The binder covers a loop-rich surface of a D-alanyl-D-alanine carboxypeptidase from Cbastvirus, where exposed aromatic side chains flank a polar, charged centre. It is a 67-residue minibinder with three helices. Every structure and binding effect here is computed, not measured.

Target: MTKFKLSKTSLNNIKDVRSDIIELVKRSLEKSEHDFGIPTDGGKRTAQQQNNLFHKRPKVTQLDGFKKKSYHQSGKAVDIFIYDEHGACWNCISKYKDVAKIMKAEFLLMKEEGKFKGENLEWGGDWTRFKDYPHFQIK

Starting binder: NDAERIEALEERIAQIAQRYGGSEQQADSIYSSLPTQFAILLRRLGGNVREAVEKFSEWLKEKEAQV

Computed backbone of the complex, before any changes:
């Protein structure tokens, strides 16, 4: 049975994310019923990349990248996007939930292997106010 | 016009992220994610900005009602 693997573009976009998080993503994708990838800016950001976002107009973040830092700058966060038969999937919440279930299960398996000690996986789809289904982070 | 529609939508996205983000980290995540979702919708609608803004705005309203 063919397992999904990250594309060349997605591998480049995740390359500087924390190595155990990269492994979590790869293991999750291999078990997922849905193909997914890593968007541009969905992995690690430099301070300058975050500062460029801070200076966009209209303003879209209050994190300047130097004094106030994003979780993406530490390499502890990753965003995904789901593929369907038409390319990148719009409004495919049930597929994001399916992937998140796999990601959470793989995270627990990796914790049993001695990884992610003292850390938790947070999925933006579990947020109680406005949900961010593409987003995953270790805190 | 289309530019004005996009600008208004982007301003609404920023307001949603600030209002509902909970933390600066969550707000940043929403800011990054929502424009990407709009770009996907726009592509699926063949570049029809009016229709994309209308559908995305309705989607945002639905999600805000669930908050």
């Amino acid at each position: 049975m063919t397992k999904f693997k990250l594309s060349k573009t997605s591998l480049n976009n995740i390359k500087d994310v924390r190595s155990d998080i990269i492994e979590l993503v790869k293991r999750s994708l291999e078990k997922s019923e849905h193909d997914f990838g890593i968007p541009t800016d969905g992995g690690k950001r430099t301070a300058q990349q975050q500062n460029n976002l801070f200076h966009k107009r209209p303003k879209v973040t209050q994190l300047d990248g130097f004094k106030k830092k994003s979780y993406h700058q530490s390499g502890k966060a990753v965003d995904i996007f789901i593929y369907d038969e038409h390319g990148a999937c719009w409004n495919c919440i049930s597929k994001y939930k399916d992937v998140a279930k796999i990601m959470k299960a793989e995270f627990l398996l990796m914790k049993e292997e001695g990884k992610f000690k003292g850390e938790n996986l947070e999925w933006g789809g579990d947020w109680t106010r406005f949900k961010d289904y593409p987003h995953f982070q270790i805190k | 016009n289309d530019a004005e529609r996009i600008e208004a939508l982007e301003e609404r996205i920023a307001q949603i992220a600030q209002r509902y983000g909970g933390s600066e980290q969550q707000a940043d995540s929403i800011y990054s994610s929502l424009p990407t979702q709009f770009a996907i919708l726009l592509r699926r609608l063949g570049g029809n900005v009016r229709e994309a803004v209308e559908k995305f705005s309705e989607w945002l309203k639905e999600k805000e009602a669930q908050v």

Helix 2 of the binder runs across the centre, with D28 forming a salt bridge to target R45, and S29 and S33 hydrogen bonding to target D132. On one side, binder I16, Y20, I30 and L34 gather around target F130. On the other, binder I40, L41, F56 and W59 meet target W90.

Each mutant is made from the working design, the best so far, and compared with it. Residues belong to the binder unless marked as the target's.

## Mutant 1: E7R, E11R

This mutant's engagement with the target likely fades sharply. In helix 1, E7 makes no steady contact and E11 only grazes target P58, which does little to explain the result. Reversing both charges may be unfavorable near the target's basic K56, R57 and K59, but the mutant cannot be placed reliably. It is dropped.

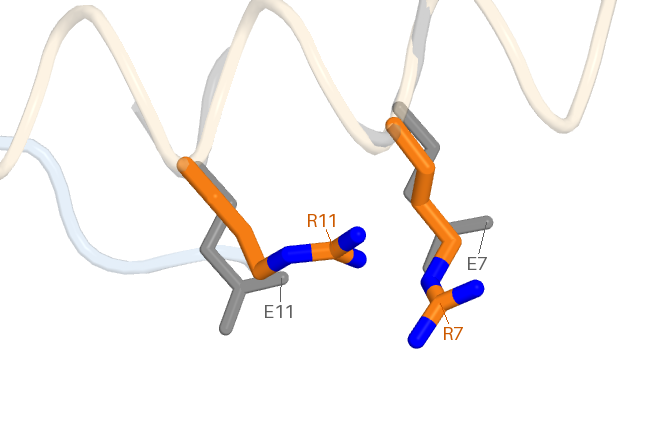
E7R and E11R laid onto the earlier pose, with old side chains gray, new ones orange and no target residue (blue in close-ups) near enough to draw. Throughout, dashed lines are the polar contacts of just the one model drawn; the text counts only contacts that most of the models share.

## Mutant 2: A14V, E24V

Basically, these mutations push predicted binding far downward. A14 in helix 1 skims target K59, while E24 in helix 2 lies against target L63 and pairs with target K68. Valine adds bulk at the first site and removes charge at the second, and its branching suits helices poorly. Any of these could matter, as no dependable pose emerges. Neither mutation is kept.

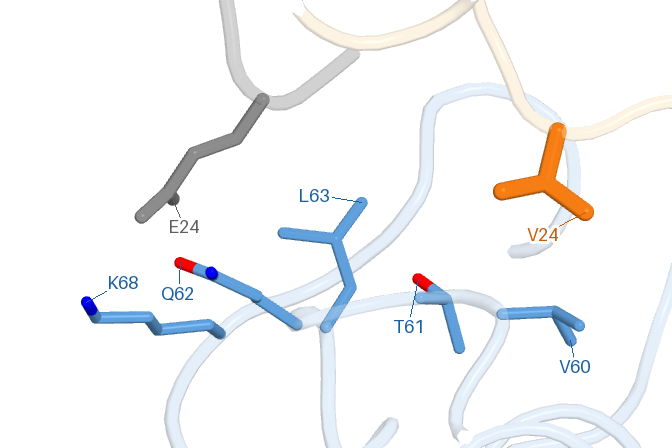
E24V laid onto the earlier pose, near target Q62, L63 and K68.

## Mutant 3: Q26E, Y31F, L41A

For this mutant, the computed strength of binding shrinks greatly. In helix 2, Q26 touches target W127, Y31 target V60 and T61, and L41 target W90. The mutations add a charge, remove a hydroxyl and cut away most of a leucine. Lost cover for W90 is a plausible cost, though the new pose is uncertain. The starting binder stays.

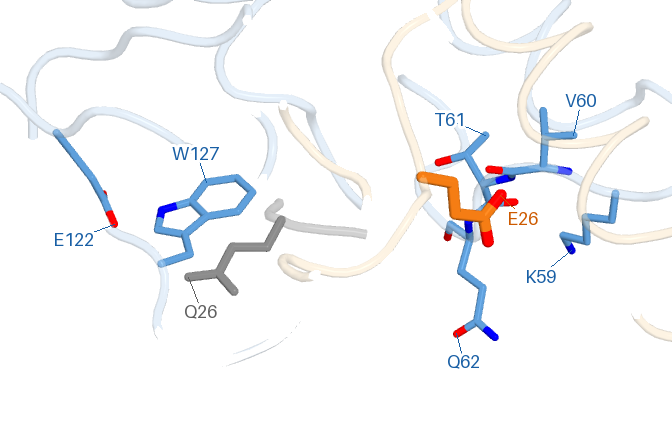
Q26E laid onto the earlier pose, with target V60, T61 and W127.

## Mutant 4: I30V, I40S, L41R

Relative to the working design, modelled binding deteriorates severely. I30 rests on target F130, I40 spans target A88, C89 and W90, and L41 also meets W90. Serine and arginine make a hydrophobic pair polar, which probably suits that ring badly. Without a trustworthy pose this remains an inference, and the mutant is discarded.

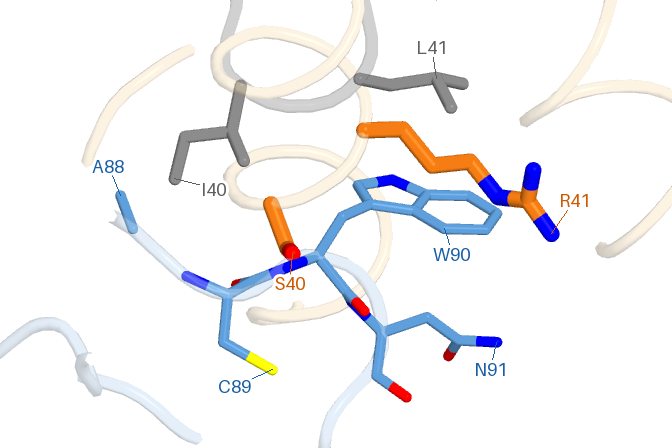
I40S and L41R laid onto the earlier pose, beside target A88, C89 and W90.

## Mutant 5: N1Q, E24D, I30V

With these mutations, the target is expected to find the binder a tighter partner. The shorter D24 trades target L63 and the K68 salt bridge for contact with target Q62. V30 still reaches target F130, and position 1 remains free. Elsewhere, Y20 gains a backbone hydrogen bond with F130 and Q37 meets target P134, while Q25 leaves target S70. Slightly smaller side chains may let helix 2 settle differently. All three mutations enter the working design.

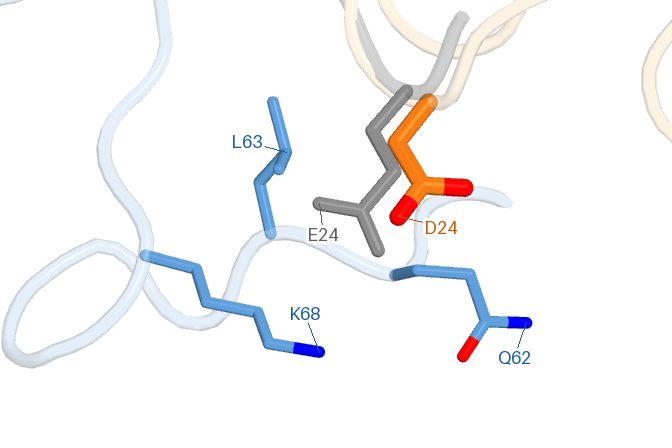
E24D with target Q62, L63 and K68.

## Mutant 6: R19E, Y31H, L34A

These mutations greatly weaken predicted binding. R19 in helix 1 has a backbone hydrogen bond with target R129, Y31 leans on target V60, and L34 touches target F130. Histidine and alanine offer less nonpolar surface, which may loosen helix 2, but the mutant's position is too uncertain to tell. It is set aside.

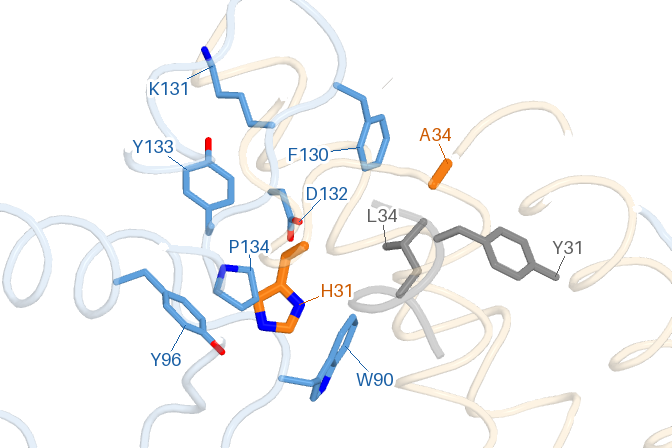
Y31H and L34A laid onto the earlier pose, with target F130, D132 and P134.

## Mutant 7: Y20K, Y31L, Q37L

Engagement with the target likely falls steeply, and no reliable complex is found. Y20 had a backbone hydrogen bond with target F130, Y31 touched target V60, and Q37 touched target P134. The mutant gives up both tyrosine rings and a polar amide, and K20 could put positive charge near target R129. The working design stands.

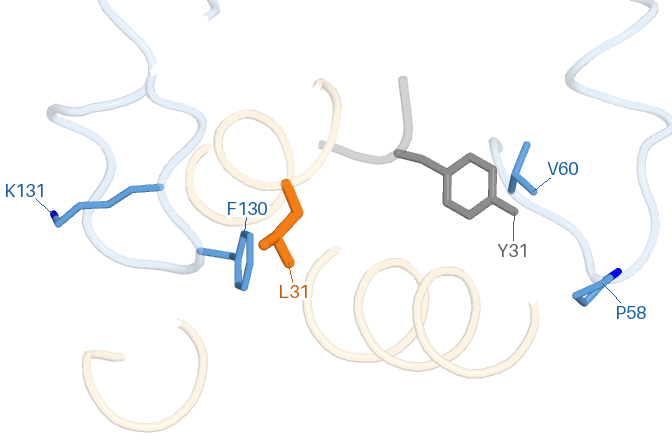
Y31L laid onto the earlier pose, near target P58 and V60.

## Mutant 8: V30E, L41V, W59V

This combination drives computed binding far down. V30 sits against target F130, L41 against target W90, and W59 of helix 3 against target W90 and N91. A carboxylate beside one ring and shorter side chains beside the other could undermine both hydrophobic patches, although no convincing pose confirms it. Nothing is carried forward.

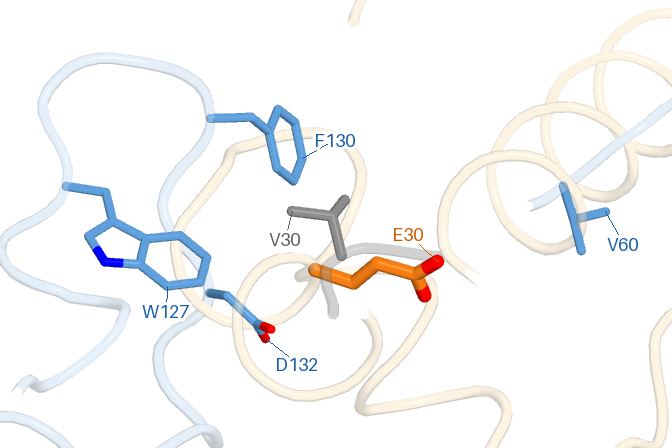
V30E laid onto the earlier pose, with target W127, F130 and D132.

## Mutant 9: E7R, G22L, K63L

For this mutant, the predicted strength of binding grows greatly. Glycine 22, in the loop after helix 1, only brushed target R129, whereas L22 reaches target F130. In helix 3, L63 keeps the lysine's contact with F130 and adds target K131 and Y133, including a backbone hydrogen bond to K131. V30 gains a backbone hydrogen bond with target D132, though L34 leaves F130 and R19 and Y20 lose theirs to the target.

Better hydrophobic enclosure of F130 is the likely reason, since R7 makes no steady contact, but no mutation is tested alone. The mutant becomes the working design.

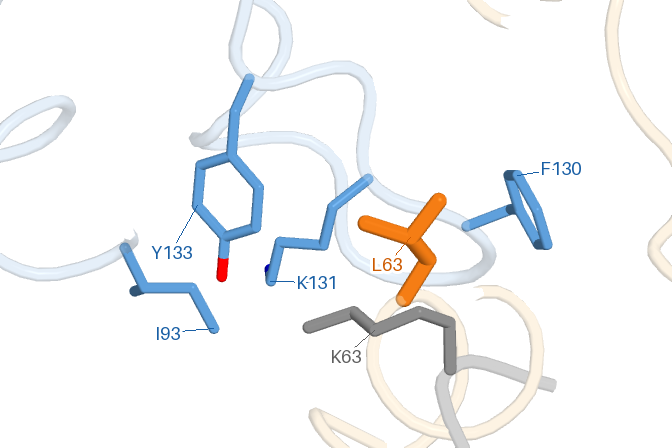
K63L with target I93, F130, K131 and Y133.

## Mutant 10: L41N, W59Y

Against the new working design, modelled binding deteriorates sharply. L41 touched target W90, and W59 spanned target W90, N91, I93 and Y133. Tyrosine stays aromatic, while asparagine is short and polar and so seems the poorer neighbor for W90. The pose is unresolved, and the pair is dropped.

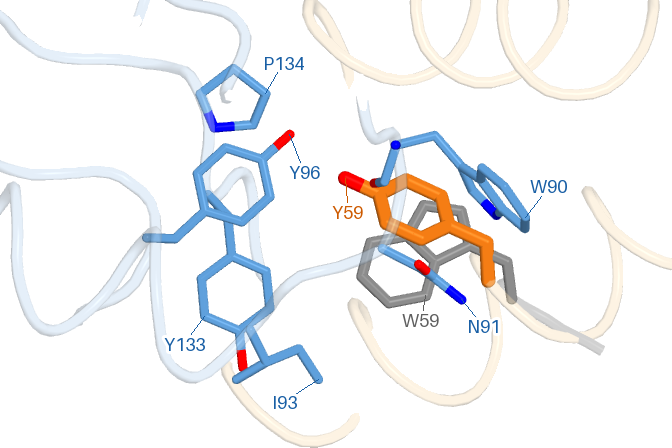
W59Y laid onto the earlier pose, among target W90, N91, I93 and Y133.

## Mutant 11: G21V, I40K

The target is expected to find this mutant a much looser partner. In the loop, V21 retains the glycine's backbone hydrogen bond to target R129. K40 still touches target F81 and A88 but loses the isoleucine's contacts with target C89 and W90. K55 now meets W90, apparently without compensating. As in mutant 4, a polar residue at 40 seems a poor fit, although V21 could also strain the loop. Neither is kept.

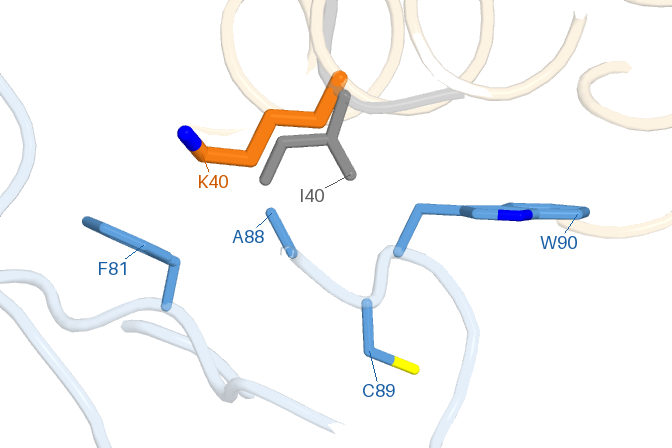
I40K with target F81, A88, C89 and W90.

## Mutant 12: L22V, Q37H, L63V

These mutations weaken computed binding heavily and leave the pose in doubt. Both leucines lay against target F130, and Q37 against target P134. Valine is hydrophobic too, but shorter, so reach may matter around F130. The histidine's share cannot be separated. The working design is unchanged.

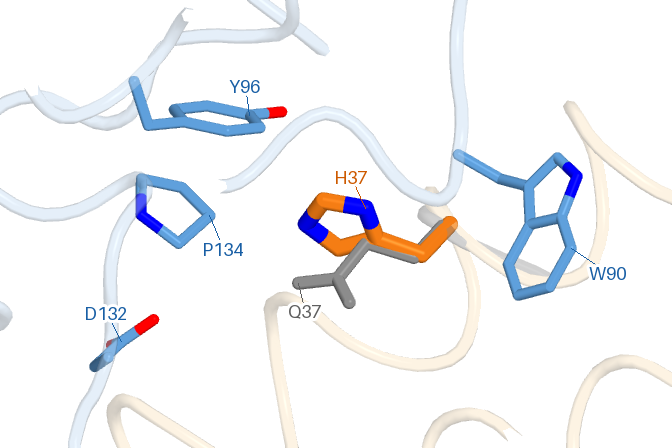
Q37H with target W90, Y96, D132 and P134.

## Mutant 13: Y20W, T36I, Q37E

This mutant's engagement likely fades drastically. Y20 lay along target R129 and F130, T36 touched target P39, and Q37 touched target P134. Tryptophan might crowd the F130 cluster, and glutamate might be repelled by target D132, but there is no credible pose to check. The mutant is discarded.

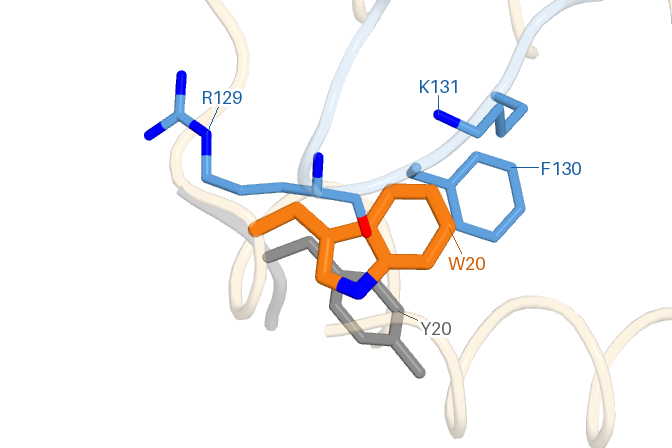
Y20W laid onto the earlier pose, beside target R129, F130 and K131.

## Mutant 14: P35M, Q66M

Basically, this pair pushes predicted binding upward. Neither original residue contacts the target steadily. Near the end of helix 3, M66 now reaches target I93, a good match for its flexible nonpolar chain. M35 makes no steady contact, though replacing proline may regularize helix 2. E10 gains a salt bridge with target K56 as Y31 loses its hydrogen bond there. Both mutations join the working design.

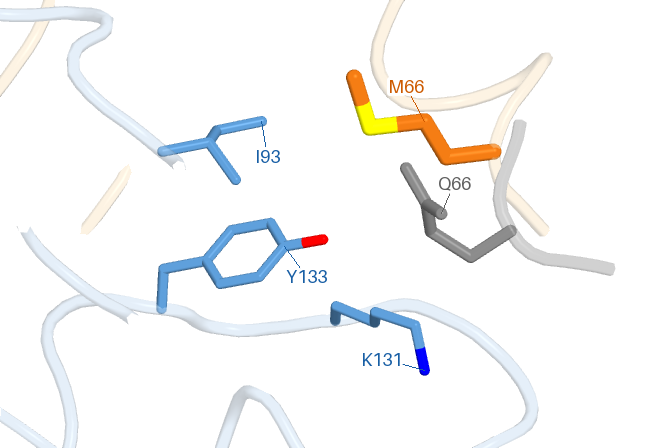
Q66M with target I93, K131 and Y133.

## Mutant 15: R7E, D24E, R50E

The modelled strength of binding persists at about the same level. E7 only grazes target P58, which R7 had come to rest against. E24 keeps target Q62 and exchanges target L63 for a salt bridge with target K68. Position 50 in helix 3 makes no steady contact either way. Reverting 7 and 24 at no net cost suggests that they contributed little to the earlier gains. The working design stays.

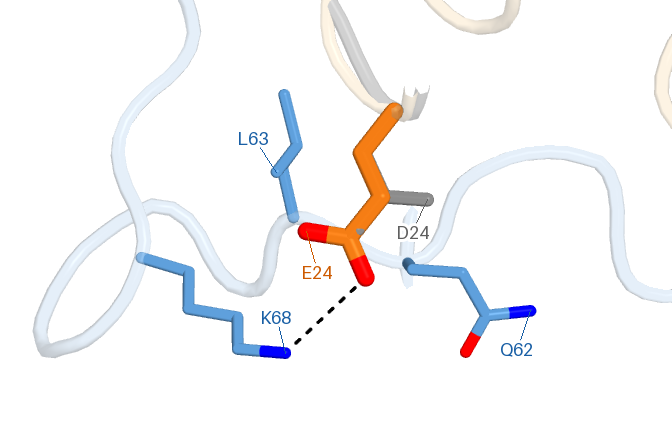
D24E with target Q62, L63 and K68.

## Mutant 16: E10L, Q26E, W59Y

Relative to the working design, predicted binding is essentially unchanged. L10 keeps target P58 but loses the salt bridge to target K56. E26 stays on target W127 and gains a salt bridge with target R129, so these effects may cancel. Y59 preserves the contacts with target W90, N91 and I93. This tolerance points toward L41N as the problem in mutant 10, and away from Q26E in mutant 3, though the backgrounds differ. The mutations are not adopted.

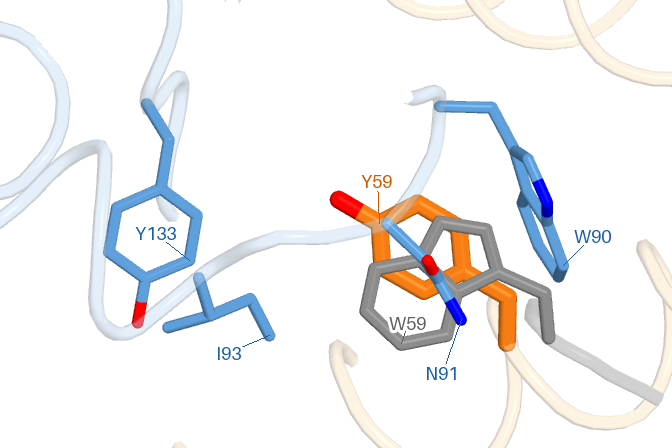
W59Y with target W90, N91, I93 and Y133.

## Mutant 17: L22Q, L41V, E64Q

The target is expected to find this mutant a looser partner. Q22 leaves target F130 and only skims target T128. V41 still touches target W90 with a smaller side chain, and position 64 in helix 3 grazes F130 as before. E10 loses its salt bridge to target K56, and R19 approaches the like-charged target R129. Thinner hydrophobic cover on both rings may explain the decline. The mutant is dropped.

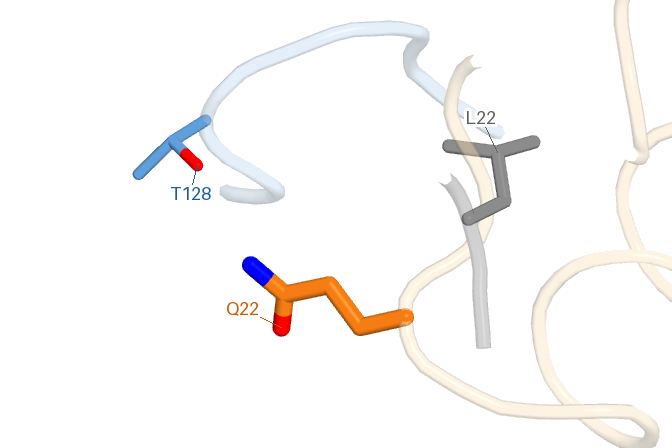
L22Q near target T128, with the old binder laid onto the new pose.

## What the target wants

The best design is mutant 14, carrying N1Q, E7R, G22L, E24D, I30V, P35M, K63L and Q66M. Its interface is modelled with confidence, and its predicted binding is far stronger than the starting binder's.

Final binder: QDAERIRALEERIAQIAQRYGLSDQQADSVYSSLMTQFAILLRRLGGNVREAVEKFSEWLKELEAMV

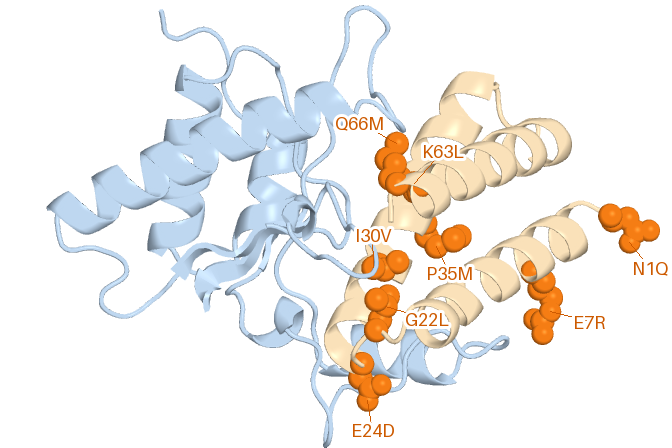
The final complex, with the target pale blue, the binder pale orange and side chains that differ from the start as orange spheres.

The predictions favor hydrophobic cover on two target rings. F130 is surrounded by binder I16, Y20, L22, V30, L63 and V67, with leucine's reach apparently useful at 22 and 63. W90 is met by binder I40, L41, F56 and an aromatic residue at 59, either tryptophan or tyrosine. Methionine at 66 extends this patch to target I93.

Between the rings, the models retain a polar network that no mutant alters directly. Binder D28 pairs with target R45, S32 hydrogen bonds to it, and S29 and S33 engage target D132. At the edge, binder R44 pairs with target D84. Position 24 accepts either acidic residue, and extra peripheral salt bridges bring no clear computed advantage.

Because mutations always come in groups, the warnings are inferences. The predictions favor keeping Y20, Y31 and Q37, and avoiding charge at 30, polar residues at 22, 40 and 41, and shorter side chains at 22, 41 and 63.